# A nanobody against a bacterial NAD-dependent epimerase/dehydratase domain protein

The starting design is a 126-residue nanobody (VHH) that lays its CDR3 along an exposed strand of the target, a bacterial NAD-dependent epimerase/dehydratase domain-containing protein. Every structure and binding effect described here is computed, not measured.

Target sequence: MNFWRDKRVIVTGGAGFLGSYIVKKLKKRGCKNIFVPLVEDYDLTKEKNVIRLYKDYPADIVIHLAAVVGGIGANRENPGKFYYDNLVMGAMLMEYARQFKVDKFVALGTIRF

Starting binder: QVQLQESGGGLVQAGGSLRLSCAASGGTSSSLAMAWFRQAPGKAREFAAGIRLFSGSADYEDSVKGRFTISRDNAKNTMYLQMNSLKPEDTAVYYCAAAESLIGSKLDILKNYDYWGKGTQVTVSS

Modelled complex:
């Protein structure tokens, strides 16, 4: 039996460069139920929208690829703000995944130098 | 595999009402959304109404808002479109559609729908 066939999957960042590739691979592996939130509909830096995401689209697996990025100039002017927003988004997504009983939460790891 | 069957179309006078039905079979438990699209003669297929299956929230095209109501009966695995105050401009073939995957929350993107019915004709005479 295909592991992915009955899985409900959320891919944050699934319309981005890496995310679109991952969504394509999941579909090729037989995953049919994939939701890709877009920032215009789900600003995941806001707790209410993280809750709304999990209510609107119950999931078995969450793959978190989204990141808050600014342009080159914005990154140089507000580096701590972008780092904070990304940390808070990841923490909220993970905690509410636990509360909504998501089976598996997969995130891109922190790159270490 | 999901199969969709529309019914309830027909001829009605302006100001009248119709209720369209879309019966789904073949394992629709994986669908995230269902919608009605319509295609008037000589025009592109356009969104009319859609519903998110887990939340029950619905979106409507502006010209049908307040006149059309989309709903679903989970026990019968059937989606309905109640169409009131019908106008000649509502004349079209109405298609039921279902999506297993969605990018974004918008229900009006035709390419997001994986399964389609054959359509049912609605004709509104003046």
């Amino acid at each position: 039996m295909n592991f992915w066939r009955d899985k409900r999957v959320i891919v944050t960042g699934g319309a981005g460069f890496l995310g679109s590739y991952i969504v394509k691979k999941l579909k090729k592996r037989g995953c049919k139920n994939i939701f890709v939130p877009l920032v215009e509909d789900y600003d995941l830096t806001k707790e209410k929208n993280v809750i709304r995401l999990y209510k609107d689209y119950p999931a078995d697996i969450v793959i978190h690829l989204a990141a808050v990025v600014g342009g080159i100039g914005a990154n140089r002017e507000n580096p701590g703000k972008f780092y904070y927003d990304n940390l808070v988004m990841g923490a909220m997504l993970m905690e509410y995944a636990r509360q909504f009983k998501v089976d598996k939460f997969v995130a891109l790891g922190t790159i270490r130098f | 595999q999901v199969q969709l069957q529309e019914s309830g179309g027909g001829l009605v006078q302006a100001g009248g009402s119709l209720r369209l039905s879309c019966a789904a079979s073949g394992g629709t438990s994986s669908s995230l959304a269902m919608a009605w699209f319509r295609q008037a003669p000589g025009k592109a297929r356009e969104f009319a109404a859609g519903i998110r299956l887990f939340s029950g929230s619905a979106d409507y095209e502006d010209s049908v808002k307040g006149r059309f109501t989309i709903s679903r009966d989970n026990a019968k695995n059937t989606m309905y479109l109640q169409m009131n105050s019908l106008k000649p401009e509502d004349t079209a073939v109405y298609y039921c559609a279902a999506a297993e995957s969605l990018i974004g929350s918008k229900l009006d993107i035709l390419k997001n729908y994986d399964y389609w019915g054959k359509g049912t004709q609605v004709t509104v005479s003046s």

Numbering is sequential along each chain and follows no antibody scheme. In CDR3, binder L102 and G104 pair backbone to backbone with the target strand at I34 and V36. Binder E100 and S101 meet target K32 at one end, and binder S105 hydrogen-bonds to target D41 at the other. From CDR1, S30 and L32 reach target N33, while F54 in CDR2 rests on target P58.

Changes always name binder residues. Each variant is built on, and compared with, the parent sequence, meaning the best design up to that point.

## CDR1 and CDR3 along the target strand

L32Y replaces a CDR1 leucine lying against target N33 and F35. The predicted binding verdict is steady, and the change is not kept. The tyrosine also reaches target I34 and Y57, and the backbone of binder E100 bonds to target N33, but these additions bring no clear benefit.

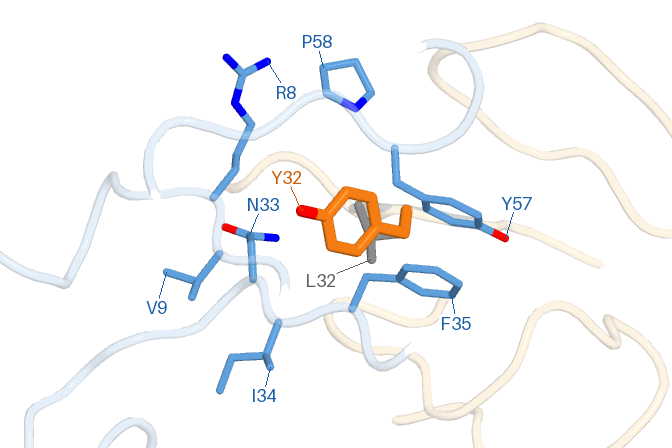
L32Y near target N33, I34, F35 and Y57, with the old side chain in gray, the new one in orange and target residues in blue. Each close-up shows one of several predicted models, with close polar atoms joined by dashes; the discussion ignores those that don't recur across predictions.

S101E alters a CDR3 serine that hydrogen-bonds to the backbone of target K32 and I34 and sits against I34. It yields a far looser predicted binder, with no reliable placement on the target. Glutamate is longer and cannot donate the hydroxyl's hydrogen bond, so it probably misfits here despite the target lysines nearby.

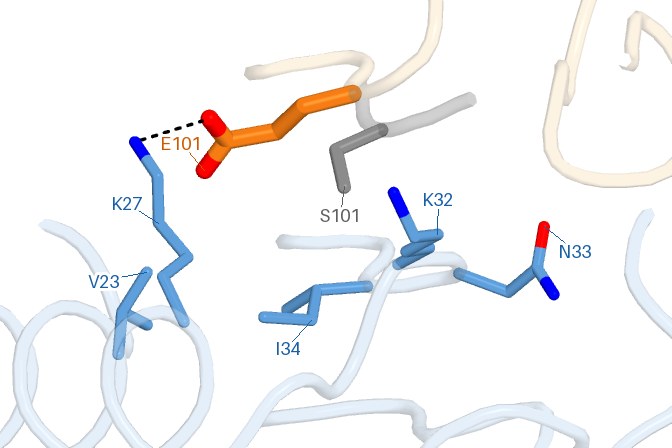
S101E with target K27, K32, N33 and I34.

E100T/L102M changes two CDR3 residues: E100 leans on target K32, and L102 pairs with the strand while covering target F35. The pair greatly raises predicted affinity and becomes the parent sequence. T100 hydrogen-bonds to the backbone of target K32, and M102 keeps the leucine's contacts. The new bond or methionine's more flexible fit could be responsible; neither change is tested alone.

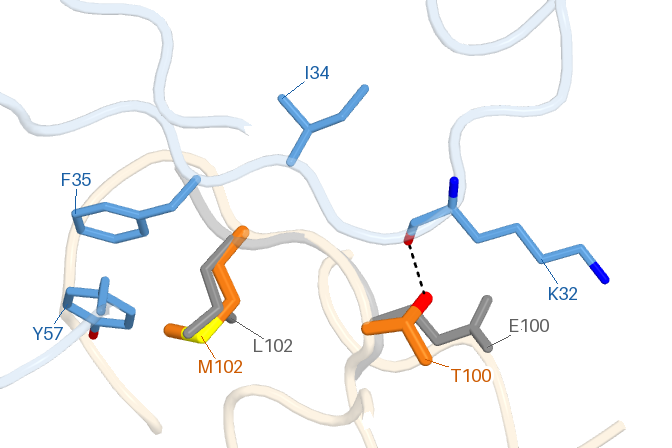
E100T/L102M with target K32, I34, F35 and Y57.

L32Y is tried on this new parent, whose leucine touches target N33, F35 and Y57. The predicted verdict is improved binding, and the change is carried forward. Tyrosine keeps the same neighbours, while binder S29 and the T100 backbone gain hydrogen bonds to target N33. Its ring may suit the aromatic patch and settle both loops, though the earlier neutral result shows that the benefit depends on the surrounding sequence.

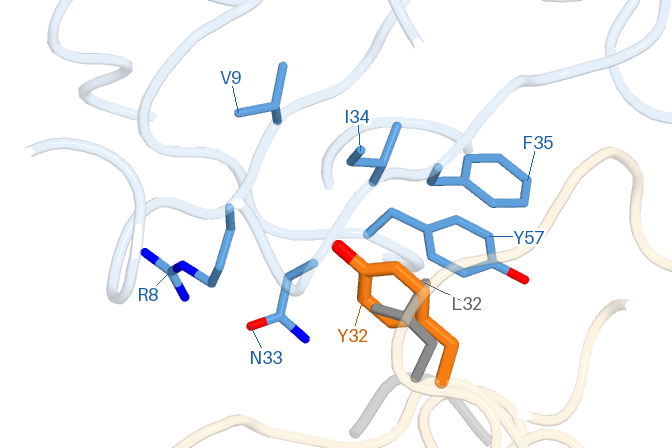
L32Y with target N33, F35 and Y57.

## CDR3 beside V36 and D41, CDR1 beside N33

G104I/K106H replaces the glycine that pairs with target V36 and a CDR3 lysine with no lasting target contact. The result is a much looser predicted binder that finds no dependable position. A branched side chain may obstruct the close backbone approach at 104, although this variant cannot separate the two changes.

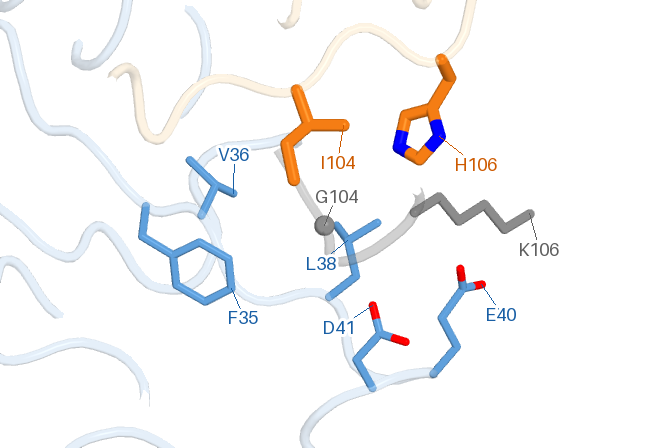
G104I/K106H laid onto the earlier design's pose, with target F35, V36, L38 and D41.

Y32G/S105P removes the ring lying on target N33, F35 and Y57, along with a serine whose backbone bonds to target D41. Predicted affinity falls steeply, and the model cannot place the binder with confidence. Glycine leaves the aromatic patch uncovered and proline has no backbone NH to donate, so either could do the damage.

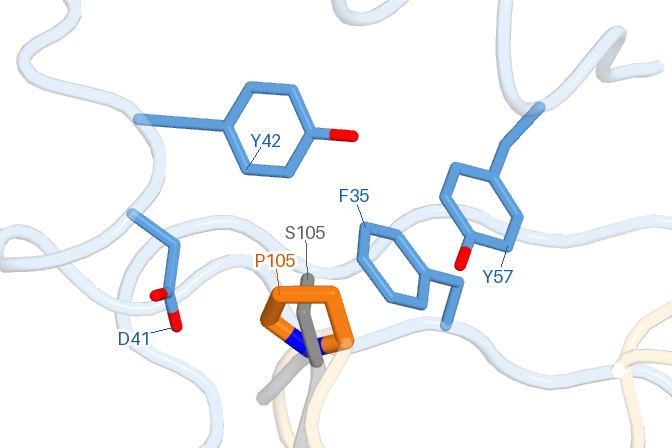
S105P with target F35, D41, Y42 and Y57.

S101T/I103F changes the serine bonded to the backbone of target K32 and I34, and the CDR3 isoleucine resting on target V36 and L38. The predicted verdict is much worse binding. T101 touches target K27 and I34 but lacks the serine's hydrogen bonds, and F103 trades target L38 for A15. Binder T100 gains a backbone bond with target I34, while binder S29 and S30 lose their bonds to target N33. The extra bulk seems to shift the binder out of its fit.

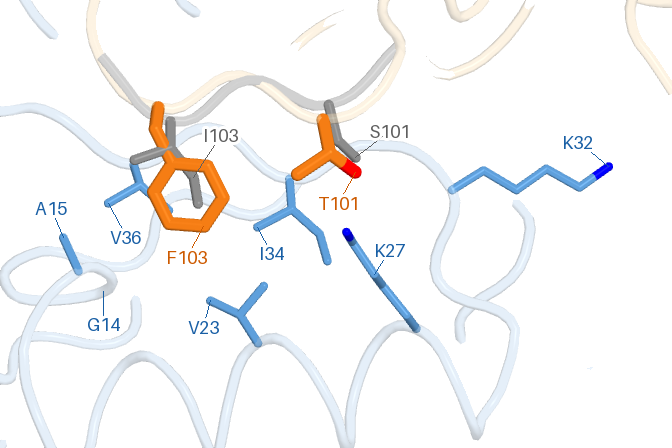
S101T/I103F with target A15, K27, K32, I34 and V36.

Y32Q puts an amide in place of the ring that covers target N33, F35 and Y57. It yields a looser predicted binder. Glutamine hydrogen-bonds to target N33 and the I34 backbone, but leaves F35, and binder S29 and T100 lose their bonds to N33. New polar contacts apparently do not make up for what the ring provides.

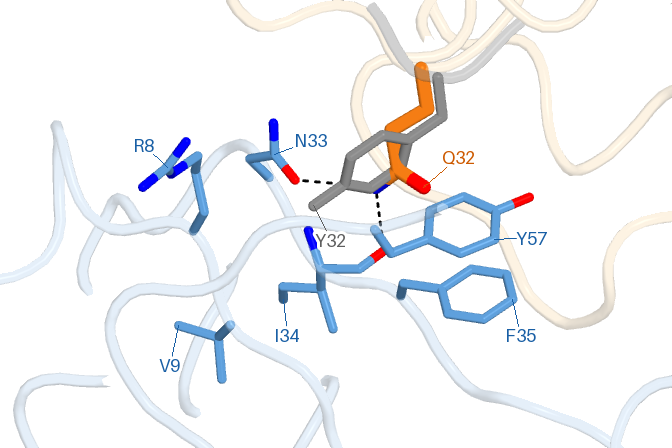
Y32Q with target N33, I34, F35 and Y57.

## CDR2 and the edges of the interface

F54H/S105T changes the CDR2 phenylalanine against target D56 and P58, and the serine against target D41. Together they raise predicted affinity, and this variant becomes the parent sequence. H54 lies against target D56 and Y57, while T105 adds a side-chain hydrogen bond to D41 and touches F35. Binder S29 loses its bond to target N33. Histidine may suit an acidic neighbour, and threonine offers both a hydroxyl and a methyl, but their separate contributions are unknown.

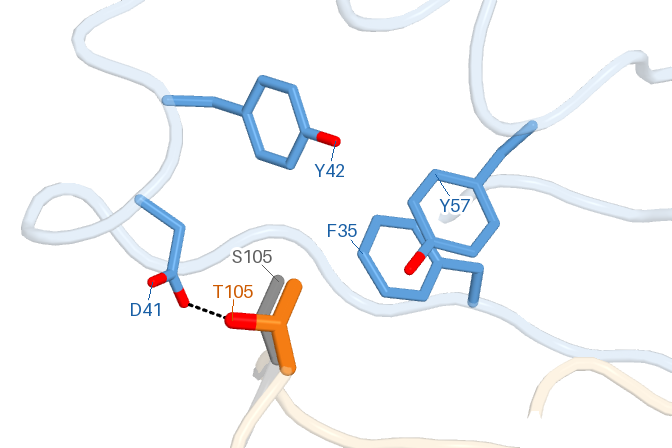
S105T with target F35, D41, Y42 and Y57.

S30V/D108N alters a CDR1 serine that only grazes target N33 and a CDR3 aspartate with no persistent contact. The predicted verdict is steady, so the parent sequence stays. V30 bonds to target N33 through its backbone, which needs no particular side chain, and N108 remains clear of the target.

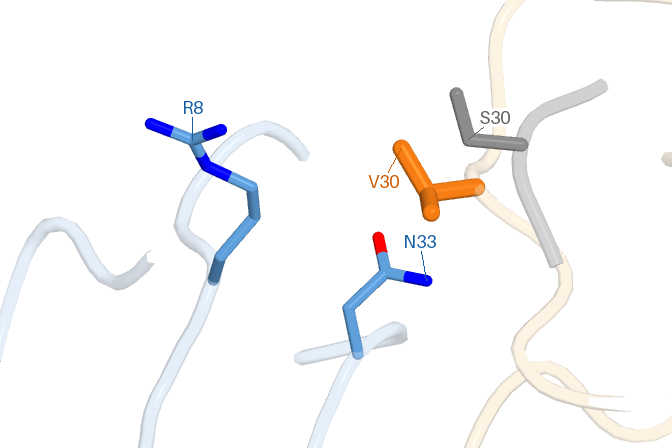
S30V with target R8 and N33.

T28S/Y32F changes a CDR1 threonine with no regular target contact and strips the hydroxyl from the ring on target N33, F35 and Y57. It yields a looser predicted binder. F32 keeps those neighbours and adds I34, S28 stays out of contact, and binder T100 loses its backbone bond to target N33. The missing hydroxyl is a plausible cause, though T28S could also affect the loop.

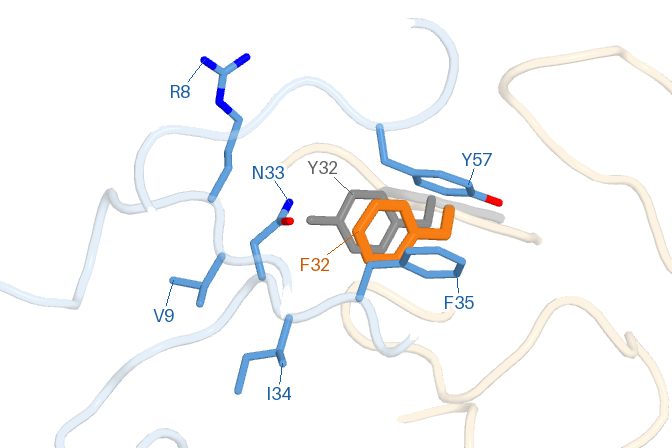
Y32F with target N33, I34, F35 and Y57.

D108N, now alone, neutralises the aspartate that lies away from the target. It leaves predicted affinity essentially unchanged and is not kept. The asparagine forms no lasting contact either, suggesting that this charge matters little.

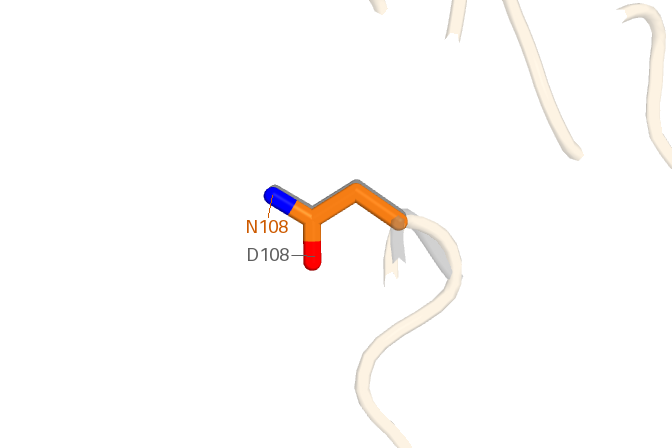
D108N, with no target residue near enough to be drawn.

S31L enlarges a CDR1 serine that has no stable contact with the target. The predicted verdict is steady, and the parent sequence is retained. Leucine also fails to engage the target, so its hydrophobic surface presumably has nothing to bury against.

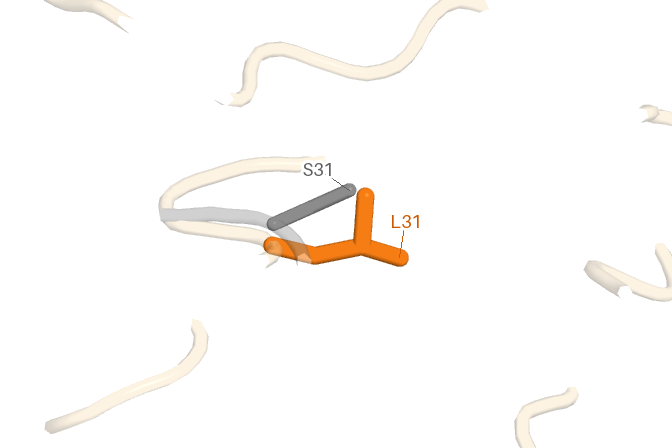
S31L, with no target residue within drawing range.

S30E/Y32H changes the serine brushing target N33 and the tyrosine on target N33, F35 and Y57. The pair yields a looser predicted binder. The E30 backbone and H32 both hydrogen-bond to N33, and H32 still touches F35 and Y57, but binder T100 again loses its bond to N33. The smaller ring may support that arrangement less well, although the added charge cannot be ruled out.

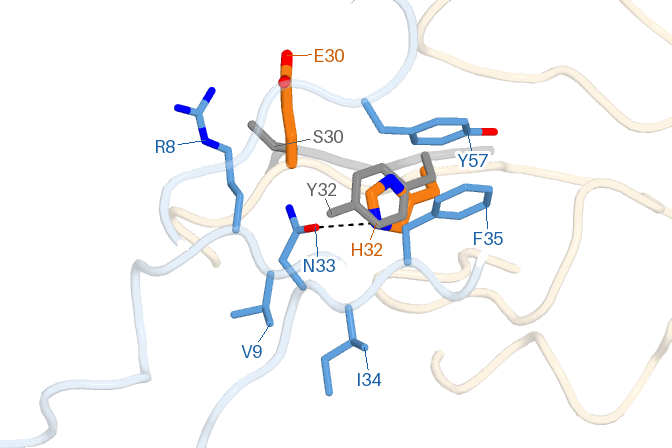
S30E/Y32H with target R8, N33, F35 and Y57.

## The CDR3 backbone and its neighbours

G104V adds a side chain to the glycine paired with target V36. Predicted affinity drops sharply, and no trustworthy binding mode emerges. This single change supports the reading of G104I/K106H: the site probably lacks room for a branched residue, or needs a backbone shape that glycine adopts more easily.

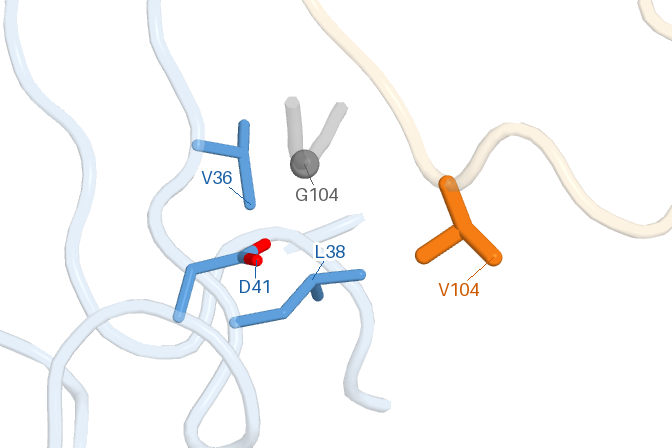
G104V laid onto the earlier design's pose, with target V36, L38 and D41.

Y32F/I103P changes the tyrosine on target N33, F35 and Y57 and the isoleucine on target V36 and L38. The predicted verdict is far worse binding, with the binder's position left uncertain. The earlier variant containing Y32F still docks, which casts suspicion on proline, a residue likely to distort the stretch between strand-pairing positions 102 and 104.

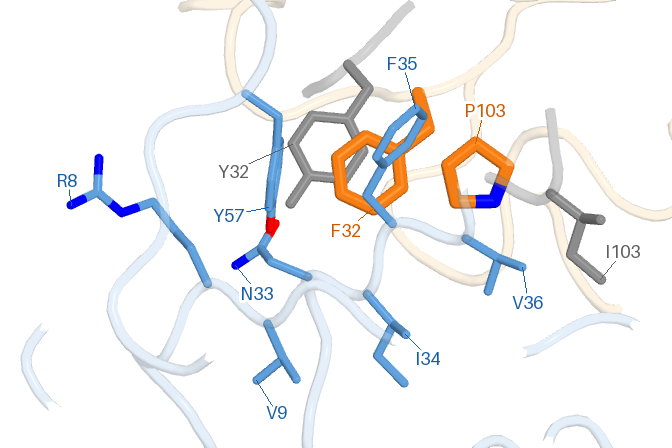
Y32F/I103P with target N33, F35, V36 and Y57.

M102I/N112Q replaces the methionine that pairs with the strand and covers target F35, plus a CDR3 asparagine with no sustained contact. It yields a far looser predicted binder, without a credible docked structure. Isoleucine, unlike leucine or methionine, branches right beside the backbone and may crowd the pairing, but N112Q could instead disturb the loop's shape.

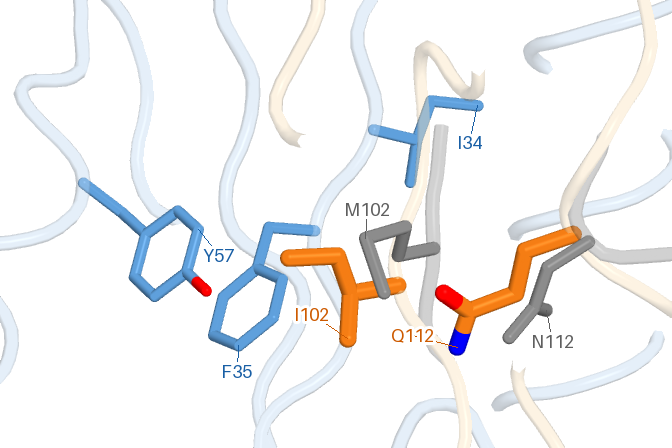
M102I/N112Q laid onto the earlier design's pose, with target I34, F35 and Y57.

## The final complex

The best design carries L32Y/F54H/E100T/L102M/S105T. It is predicted to bind far better than the starting design, and its interface is modelled with confidence.

Final binder: QVQLQESGGGLVQAGGSLRLSCAASGGTSSSYAMAWFRQAPGKAREFAAGIRLHSGSADYEDSVKGRFTISRDNAKNTMYLQMNSLKPEDTAVYYCAAATSMIGTKLDILKNYDYWGKGTQVTVSS

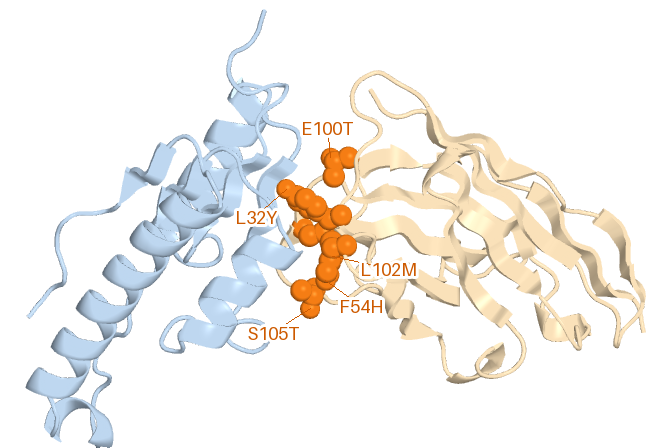
The whole final complex, with the target in pale blue, the binder in pale orange and side chains that differ from the start as orange spheres.

## What the target wants

The predictions favor a CDR3 that pairs its backbone with target I34 and V36. That means a small hydroxyl at binder 101 for the target backbone, a flexible hydrophobic residue such as methionine at 102 over target F35, isoleucine at 103 against target V36 and L38, and glycine at 104. Threonines at binder 100 and 105 secure the ends at target K32 and D41.

Beside this stretch, the predictions favor tyrosine at binder 32 over target N33, F35 and Y57, and histidine at 54 near target D56 and Y57. Support for the choices at 54, 100, 102 and 105 comes from paired changes.

The clearest things to avoid are glutamate at 101, valine at 104 and glutamine at 32. Paired variants also caution against other replacements of Y32, extra bulk at 101 or 103, isoleucine at 102 or 104, and proline at 103 or 105. Binder positions 31 and 108 accept the changes tried but offer no predicted gain.